# Designing a minibinder against an OsmC family protein

The target is an OsmC family protein from Limosilactobacillus.

Target sequence: MGDSEWAIKNQAREHTFMCDTIKSDGQETGPNPVEYLTGAVNSCVTMSAGMVIKSHQLAIKNFHLTTSATTKDLGHSQSIVTKMHLQVAMDTDLSKEEQQSFVDHVLAVSTVYQTVAKAVAMTVTIAE

Starting binder sequence: DKKLVLGSSIIYEDSKGKRYLSQAYIVDGKPNPLPRIEIKSDKELKKKLKEFNKLLKEINKNQ

Co-folded model of the target and the binder:
């Protein structure tokens, strides 16, 4: 356990990261487990998008992914993430069809997205 | 020769319906986090996301 009652210190290679509960005074020492799951999806897709934009020299600027996770109360102190919504914003002159093709490709190569999608309902939209 | 600018927004909705927005912009792989915000409405969320996209445009324009 970390420095608070429920805090967990994790290590991945030489990197450490804290996981904690959300506290009303904002003094938590790190994101909670669902925020880490959501962040993993967001990071994987965003990194894949950045790599695709650079490697294919796409005329896309200001790629912005918003990933939201919805938790459902199951009762008996149980809950689950039932769905995630991904909203993509970008500055580009590509057609809407080309934008959708880009997004489809990014999702297809995003390991964490593809893995989580096996268990969580996913919706993906491109902002206007 | 301009650096790649990316935006990241994470929304966590707990089982009681409270929503938290966490944002960072990334310039050439370096993240720059913004303060966490509790979202009270969909209107506020749309406003915050629009403001964030404007911030990305300004960062890109000024490099």
């Amino acid at each position: 356990m970390g420095d608070s009652e429920w805090a967990i210190k994790n290590q991945a290679r030489e990197h450490t990261f804290m996981c904690d509960t959300i506290k009303s005074d904002g003094q938590e020492t790190g994101p909670n487990p669902v925020e880490y799951l959501t962040g993993a999806v967001n990071s994987c897709v965003t990194m894949s998008a950045g790599m695709v934009i650079k490697s294919h020299q796409l005329a896309i600027k200001n790629f912005h992914l918003t990933t939201s996770a919805t938790t459902k109360d199951l009762g008996h102190s149980q809950s689950i993430v039932t769905k995630m919504h991904l909203q993509v914003a970008m500055d580009t002159d590509l057609s809407k069809e080309e934008q959708q093709s880009f997004v489809d490709h990014v999702l297809a190569v995003s390991t964490v997205y593809q893995t989580v999608a096996k268990a969580v309902a996913m919706t993906v939209t491109i902002a206007e | 020769d301009k650096k790649l600018v990316l935006g990241s927004s994470i929304i966590y909705e707990d089982s009681k319906g409270k929503r938290y927005l966490s944002q960072a912009y990334i310039v050439d792989g370096k993240p720059n986090p913004l303060p966490r915000i509790e979202i009270k409405s969909d209107k506020e969320l749309k406003k915050k996301l629009k403001e964030f996209n404007k911030l990305l445009k300004e960062i890109n324009k000024n490099q």

All structures and binding changes described here are computed predictions, not measurements.

## The helix and the paired strand

The binder is changed by K to Q at position 16, K to I at 30 and N to E at 60. What follows for predicted binding is enhancement. Neither 16 nor 30 makes steady target contact, before or after. On the binder's helix, N60 hydrogen-bonds to target N62, whereas E60 lies against target K61 and N62 and forms a salt bridge with K61. This charge pairing may explain the gain, although it is not tested alone. All three substitutions enter the running best.

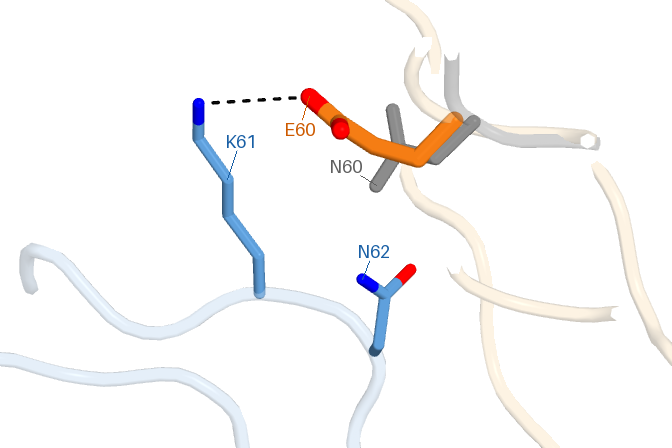
N to E at binder position 60 beside target K61 and N62, with the old side chain gray, the new one orange and target residues blue. Each close-up shows one of several predicted models, with close polar atoms joined by dashes; the text follows the consensus of the predictions, so the two can differ.

Judged against the running best, I to M at position 10 with L to Q at 56 confers diminished predicted binding. In the binder's first strand, I10 rests on target T38 and N42, while the flexible methionine shifts to E35 and T38. On the helix, Q56 keeps leucine's contact with target N62 and hydrogen-bonds to the F63 backbone, but leaves H64. The polar bond may be poor compensation for nonpolar cover.

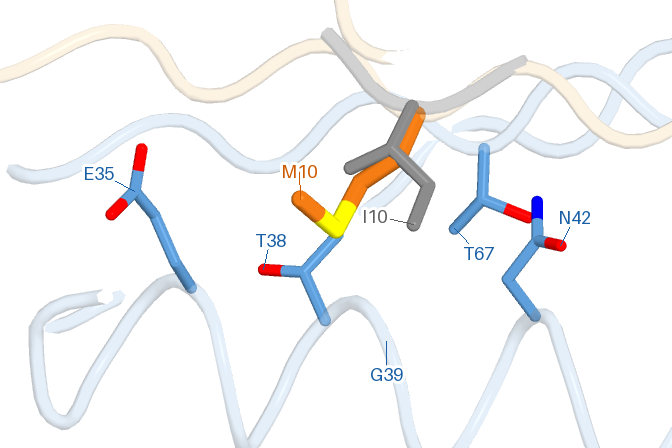
I to M at position 10, with target E35, T38, G39, N42 and T67.

Against the running best, the mutant with S to L at position 9, I to L at 11 and L to F at 56 is predicted to bind far more weakly. Binder S9 and I11 ordinarily pair through their backbones with target L65, T67 and A69, and S9 also hydrogen-bonds to H64, which binder L56 covers. Leucine cannot make serine's side-chain bond, and added bulk could crowd H64, but the mutant has no reliable placement to confirm this.

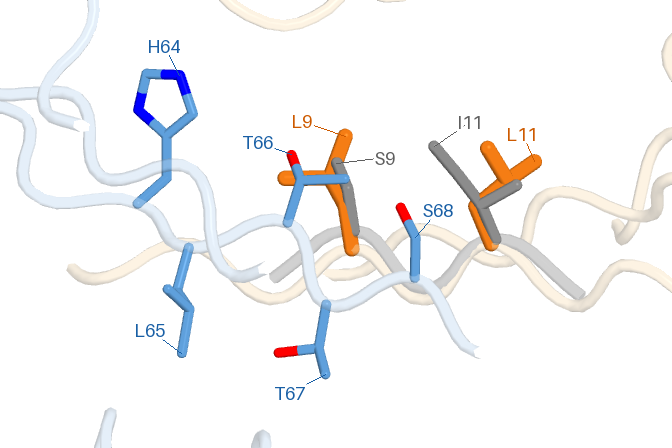
S to L at position 9 and I to L at 11, with target residues H64 through S68.

## The flanking loops and the strand's side chains

The next substitutions are L to Y at position 4, E to D at 13 and R to F at 36. The computed outcome is a steep decline in binding. In the running best, loop residue L4 lies on target G50 and K54, E13 only grazes the target, and loop residue R36 forms a salt bridge with target E28. Phenylalanine cannot keep that bridge, but the modelled complex is too uncertain to identify a cause.

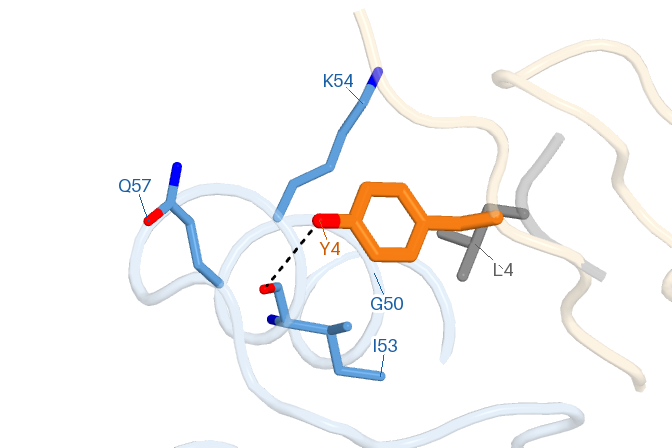
L to Y at position 4, with target G50, I53, K54 and Q57.

Introduced into the binder, S to D at position 8 and Y to L at 12 give a predicted affinity that is severely compromised. Serine's hydrogen bond to target N42 is lost, and aspartate scarcely reaches that residue. Leucine retains tyrosine's contacts with target V34 and E35 but misses I22. A charge beside the paired backbones and a smaller side chain at 12 could both be costly.

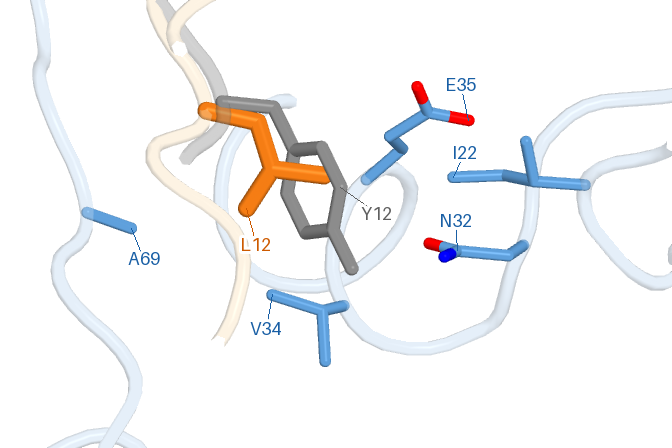
Y to L at position 12, with target I22, N32, V34, E35 and A69.

## The target's sheet and neighboring helix

The binder's helix is changed by N to R at position 53 and E to N at 60. Predicted binding is greatly impaired. Arginine gives up the hydrogen bond to target H64 and reaches to A89, the backbones of M90 and E128, and a salt bridge with D91. N60 regains its bond to target N62 but forfeits the bridge to K61. Arginine's new partners apparently do not make up for these losses.

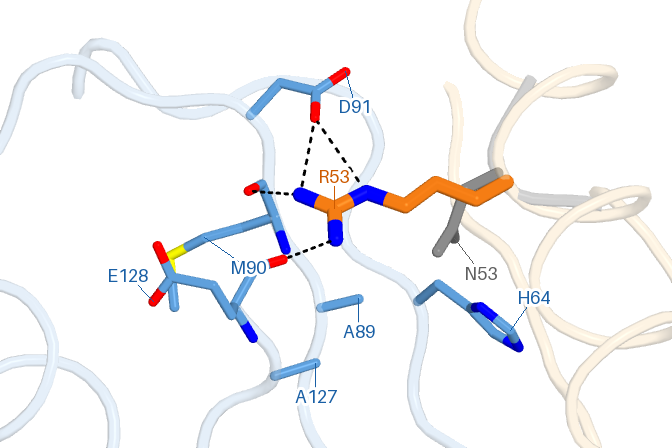
N to R at position 53, with target H64, A89, M90, D91, A127 and E128.

Judged against the running best, G to W at position 7, S to Q at 8 and L to H at 56 confer weaker modelled binding. Tryptophan preserves glycine's backbone pairing with target F63 and L65 while adding contact with N62 through H64. Glutamine keeps the bond to target N42 and adds one to S43. H56, however, loses leucine's contact with target H64, and binder L49 leaves target T66. The bulkier strand may displace the binder's helix.

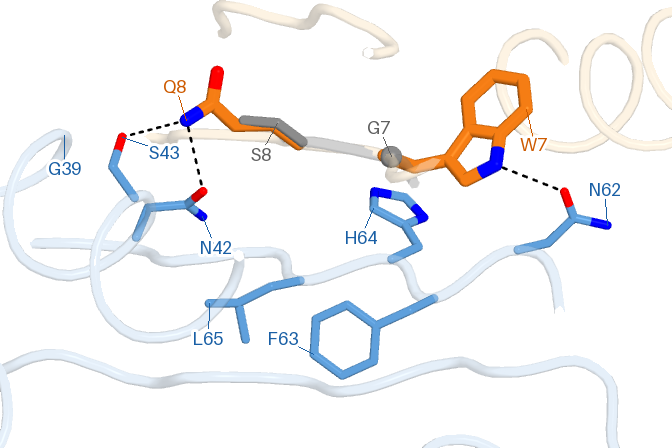
G to W at position 7 and S to Q at 8, with target G39, N42, S43 and N62 through L65.

The mutant with G to N at position 7 and I to E at 10 is expected to bind much more weakly than the running best, and its position on the target is unresolved. Both sites lie in the pairing strand. Glutamate could be unwelcome where isoleucine covers target T38 and N42, close to acidic E35, although asparagine at 7 may also contribute.

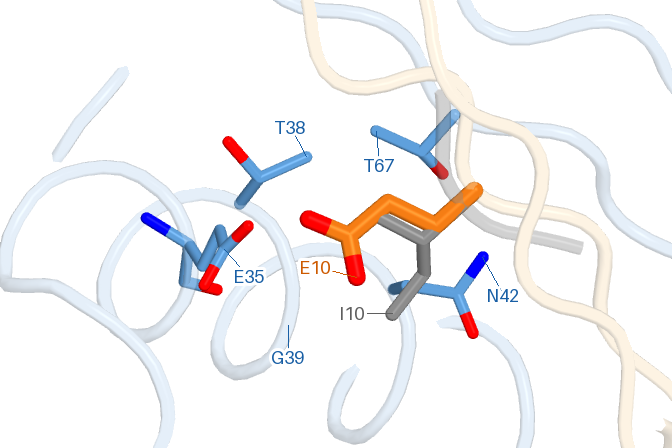
I to E at position 10, laid onto the earlier design's pose, with target E35, T38, G39, N42 and T67.

Another mutant carries I to G at position 10 and Y to F at 12. The outcome is a large fall in predicted binding. Phenylalanine keeps tyrosine's contacts with target I22, V34 and E35 and adds T71. Glycine gives up the packing on target T38 and N42 and makes the strand more flexible, which is a plausible cause, though the missing tyrosine hydroxyl may matter too.

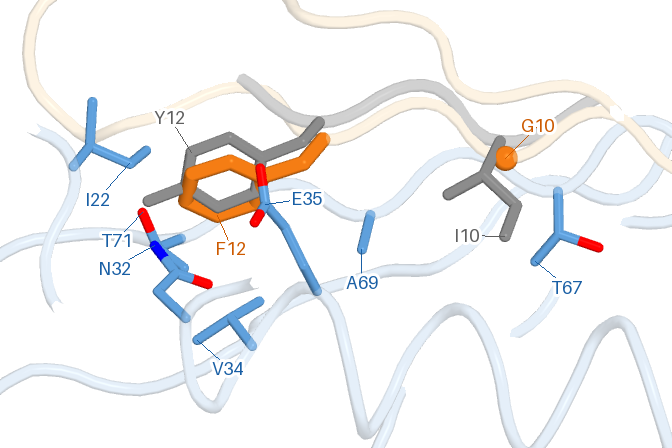
Y to F at position 12 and I to G at 10, with target I22, N32, V34, E35, T67, A69 and T71.

## The region around target K61 and N62

Introduced together, N to D at position 53 and E to Y at 60 give a predicted affinity that is greatly improved. Aspartate keeps the short hydrogen bond to target H64. Tyrosine surrenders the salt bridge but still lies against target K61, whose long side chain can suit an aromatic ring. Nearby, binder V5 gains backbone pairing with K61, and binder L4 moves from target G50 onto I53 and N62. This extended pairing may underlie the gain, which cannot be assigned to either substitution alone. Both are carried into the running best.

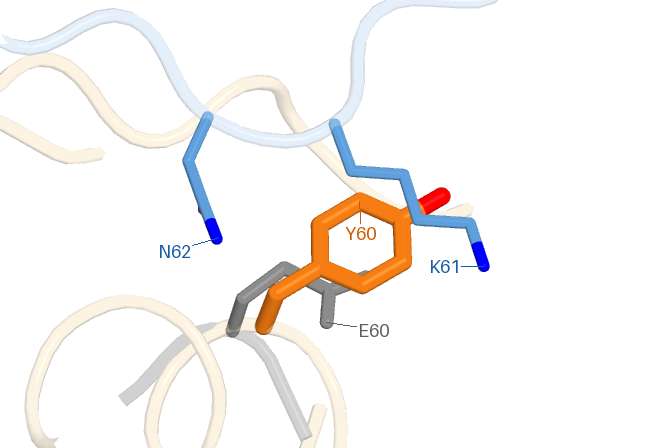
E to Y at position 60, with target K61 and N62.

The binder is next changed by V to K at position 5 and Y to F at 60. What follows is severe impairment of predicted binding. V5 pairs with the backbones of target K61 and F63 and rests on N62, whereas lysine only brushes this stretch. F60 loses tyrosine's contact with K61. Lysine favors strands less than valine does and brings like charge near target K61, so this end of the interface may loosen.

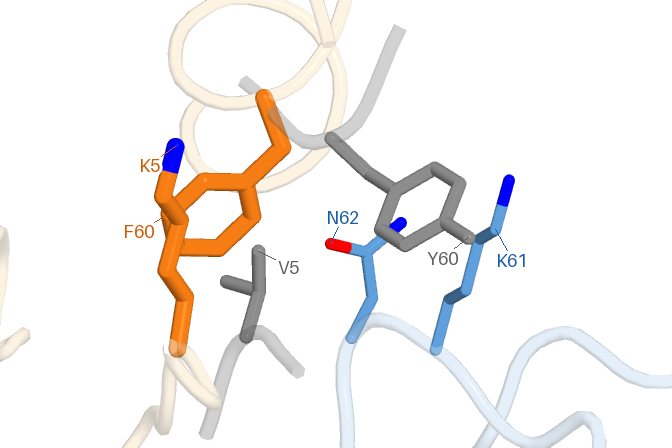
V to K at position 5 and Y to F at 60, with target K61 and N62.

## The length of the strand and the helix beside it

Judged against the running best, L to K at position 4, I to L at 11 and Y to F at 12 confer greatly diminished predicted binding. Lysine abandons leucine's contacts with target I53 and N62, and neighboring binder V5 loses its backbone pairing. L11 stays paired but no longer covers target T66, while F12 remains on target E35. The losses suggest that L4 helps hold down the start of the strand.

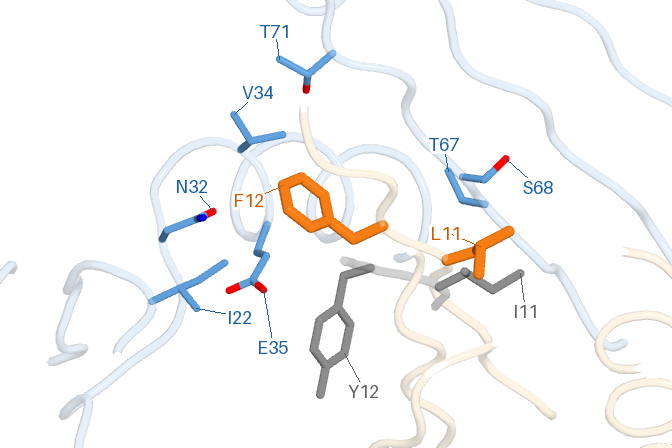
I to L at position 11 and Y to F at 12, with target I22, N32, V34, E35, T67, S68 and T71.

The mutant with L to M at position 4, V to N at 5 and I to S at 10 binds far more weakly in the prediction. It alters the residues resting on target I53, N62 and N42, and no dependable binding arrangement emerges. Replacing two strand-favoring, β-branched residues with polar ones may undermine the pairing.

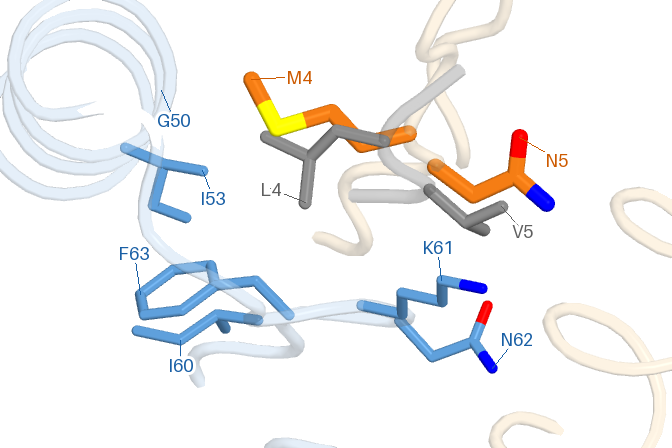
L to M at position 4 and V to N at 5, with target G50, I53 and I60 through F63.

A further mutant has V to L at position 5, G to F at 7 and S to N at 9. The computed outcome is a sharp decline in binding. The original residues pair with target K61, F63, L65 and T67, and each replacement is larger. Crowding is conceivable, but W7 keeps its pairing in an earlier mutant, and this complex is too poorly defined to decide.

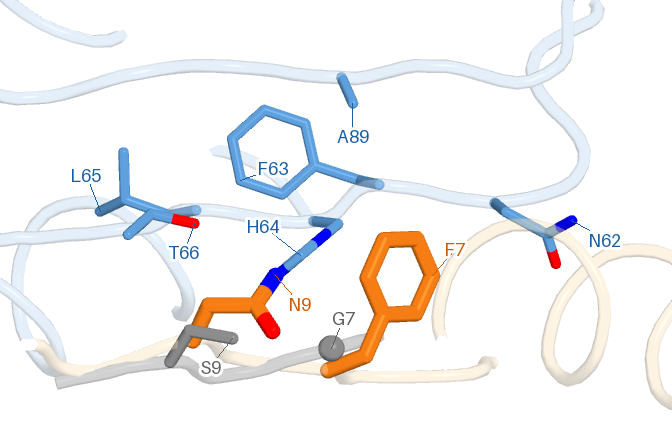
S to N at position 9 and G to F at 7, laid onto the earlier design's pose, with target N62 through T66 and A89.

Introduced into the binder, L to T at position 4, I to Y at 10 and K to S at 57 give an expected affinity that is badly compromised. Threonine stays on target I53 and bonds to the I60 backbone but leaves N62. Tyrosine spreads beyond target N42 to T38, G39 and T67. On the helix, serine is too short to keep lysine's hold on target D91. With contacts both gained and lost, the size of the decline is not readily explained.

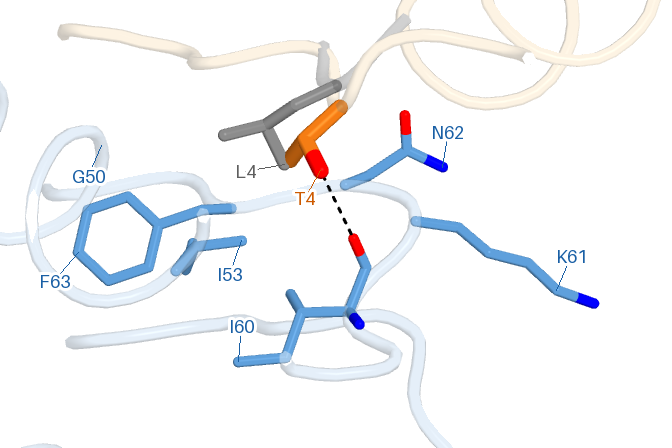
L to T at position 4, with target G50, I53 and I60 through F63.

The binder is changed by G to Y at position 7, F to H at 52 and Y to S at 60. Predicted binding is strongly impaired, and the mutant cannot be placed with certainty. It adds bulk to the strand opposite target F63 and L65, makes the ring on target H64 more polar, and removes the ring on K61. Any of these could contribute.

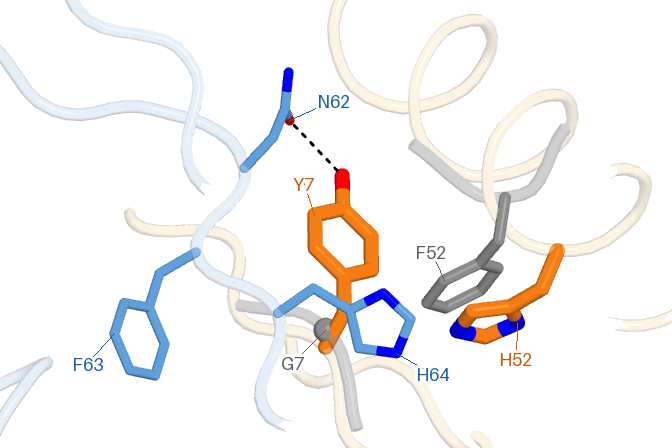
G to Y at position 7 and F to H at 52, with target N62, F63 and H64.

## What the target asks of a binder

The best design is the mutant that introduces D53 and Y60, with Q16 and I30 carried along. It is predicted to bind far better than the starting binder, with a confidently modelled interface.

Final binder sequence: DKKLVLGSSIIYEDSQGKRYLSQAYIVDGIPNPLPRIEIKSDKELKKKLKEFDKLLKEIYKNQ

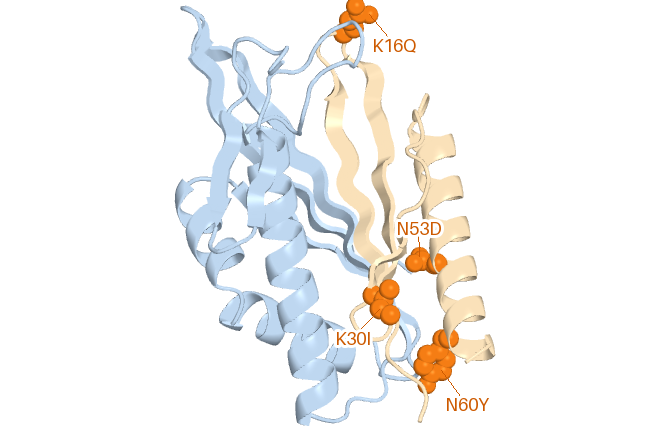
The final complex, with the target pale blue, the binder pale orange and side chains that differ from the start as orange spheres.

Because every mutant combines substitutions, preferences at single positions remain inferences. Above all, the predictions favor a binder strand, from position 5 to 11, paired with the target backbone from K61 to T67. They favor nonpolar L4, V5 and L6 near target I53, N62 and T46, small G7, and serines at 8 and 9 to bond with target N42 and H64. Further along, β-branched I10 and I11 suit target N42, T66 and S68, and Y12 rests on target E35.

On the binder's helix, the predictions favor nonpolar L49, F52 and L56 over target T66, H64 and N62, and a short hydrogen-bonding residue at 53 for H64. Lysine at 57 lies against target D91, and tyrosine at 60 against target K61. The predictions argue against added charge or bulk in the first strand, polar replacements for the nonpolar helix residues, and new contacts gained at the expense of backbone pairing or the hold on target H64.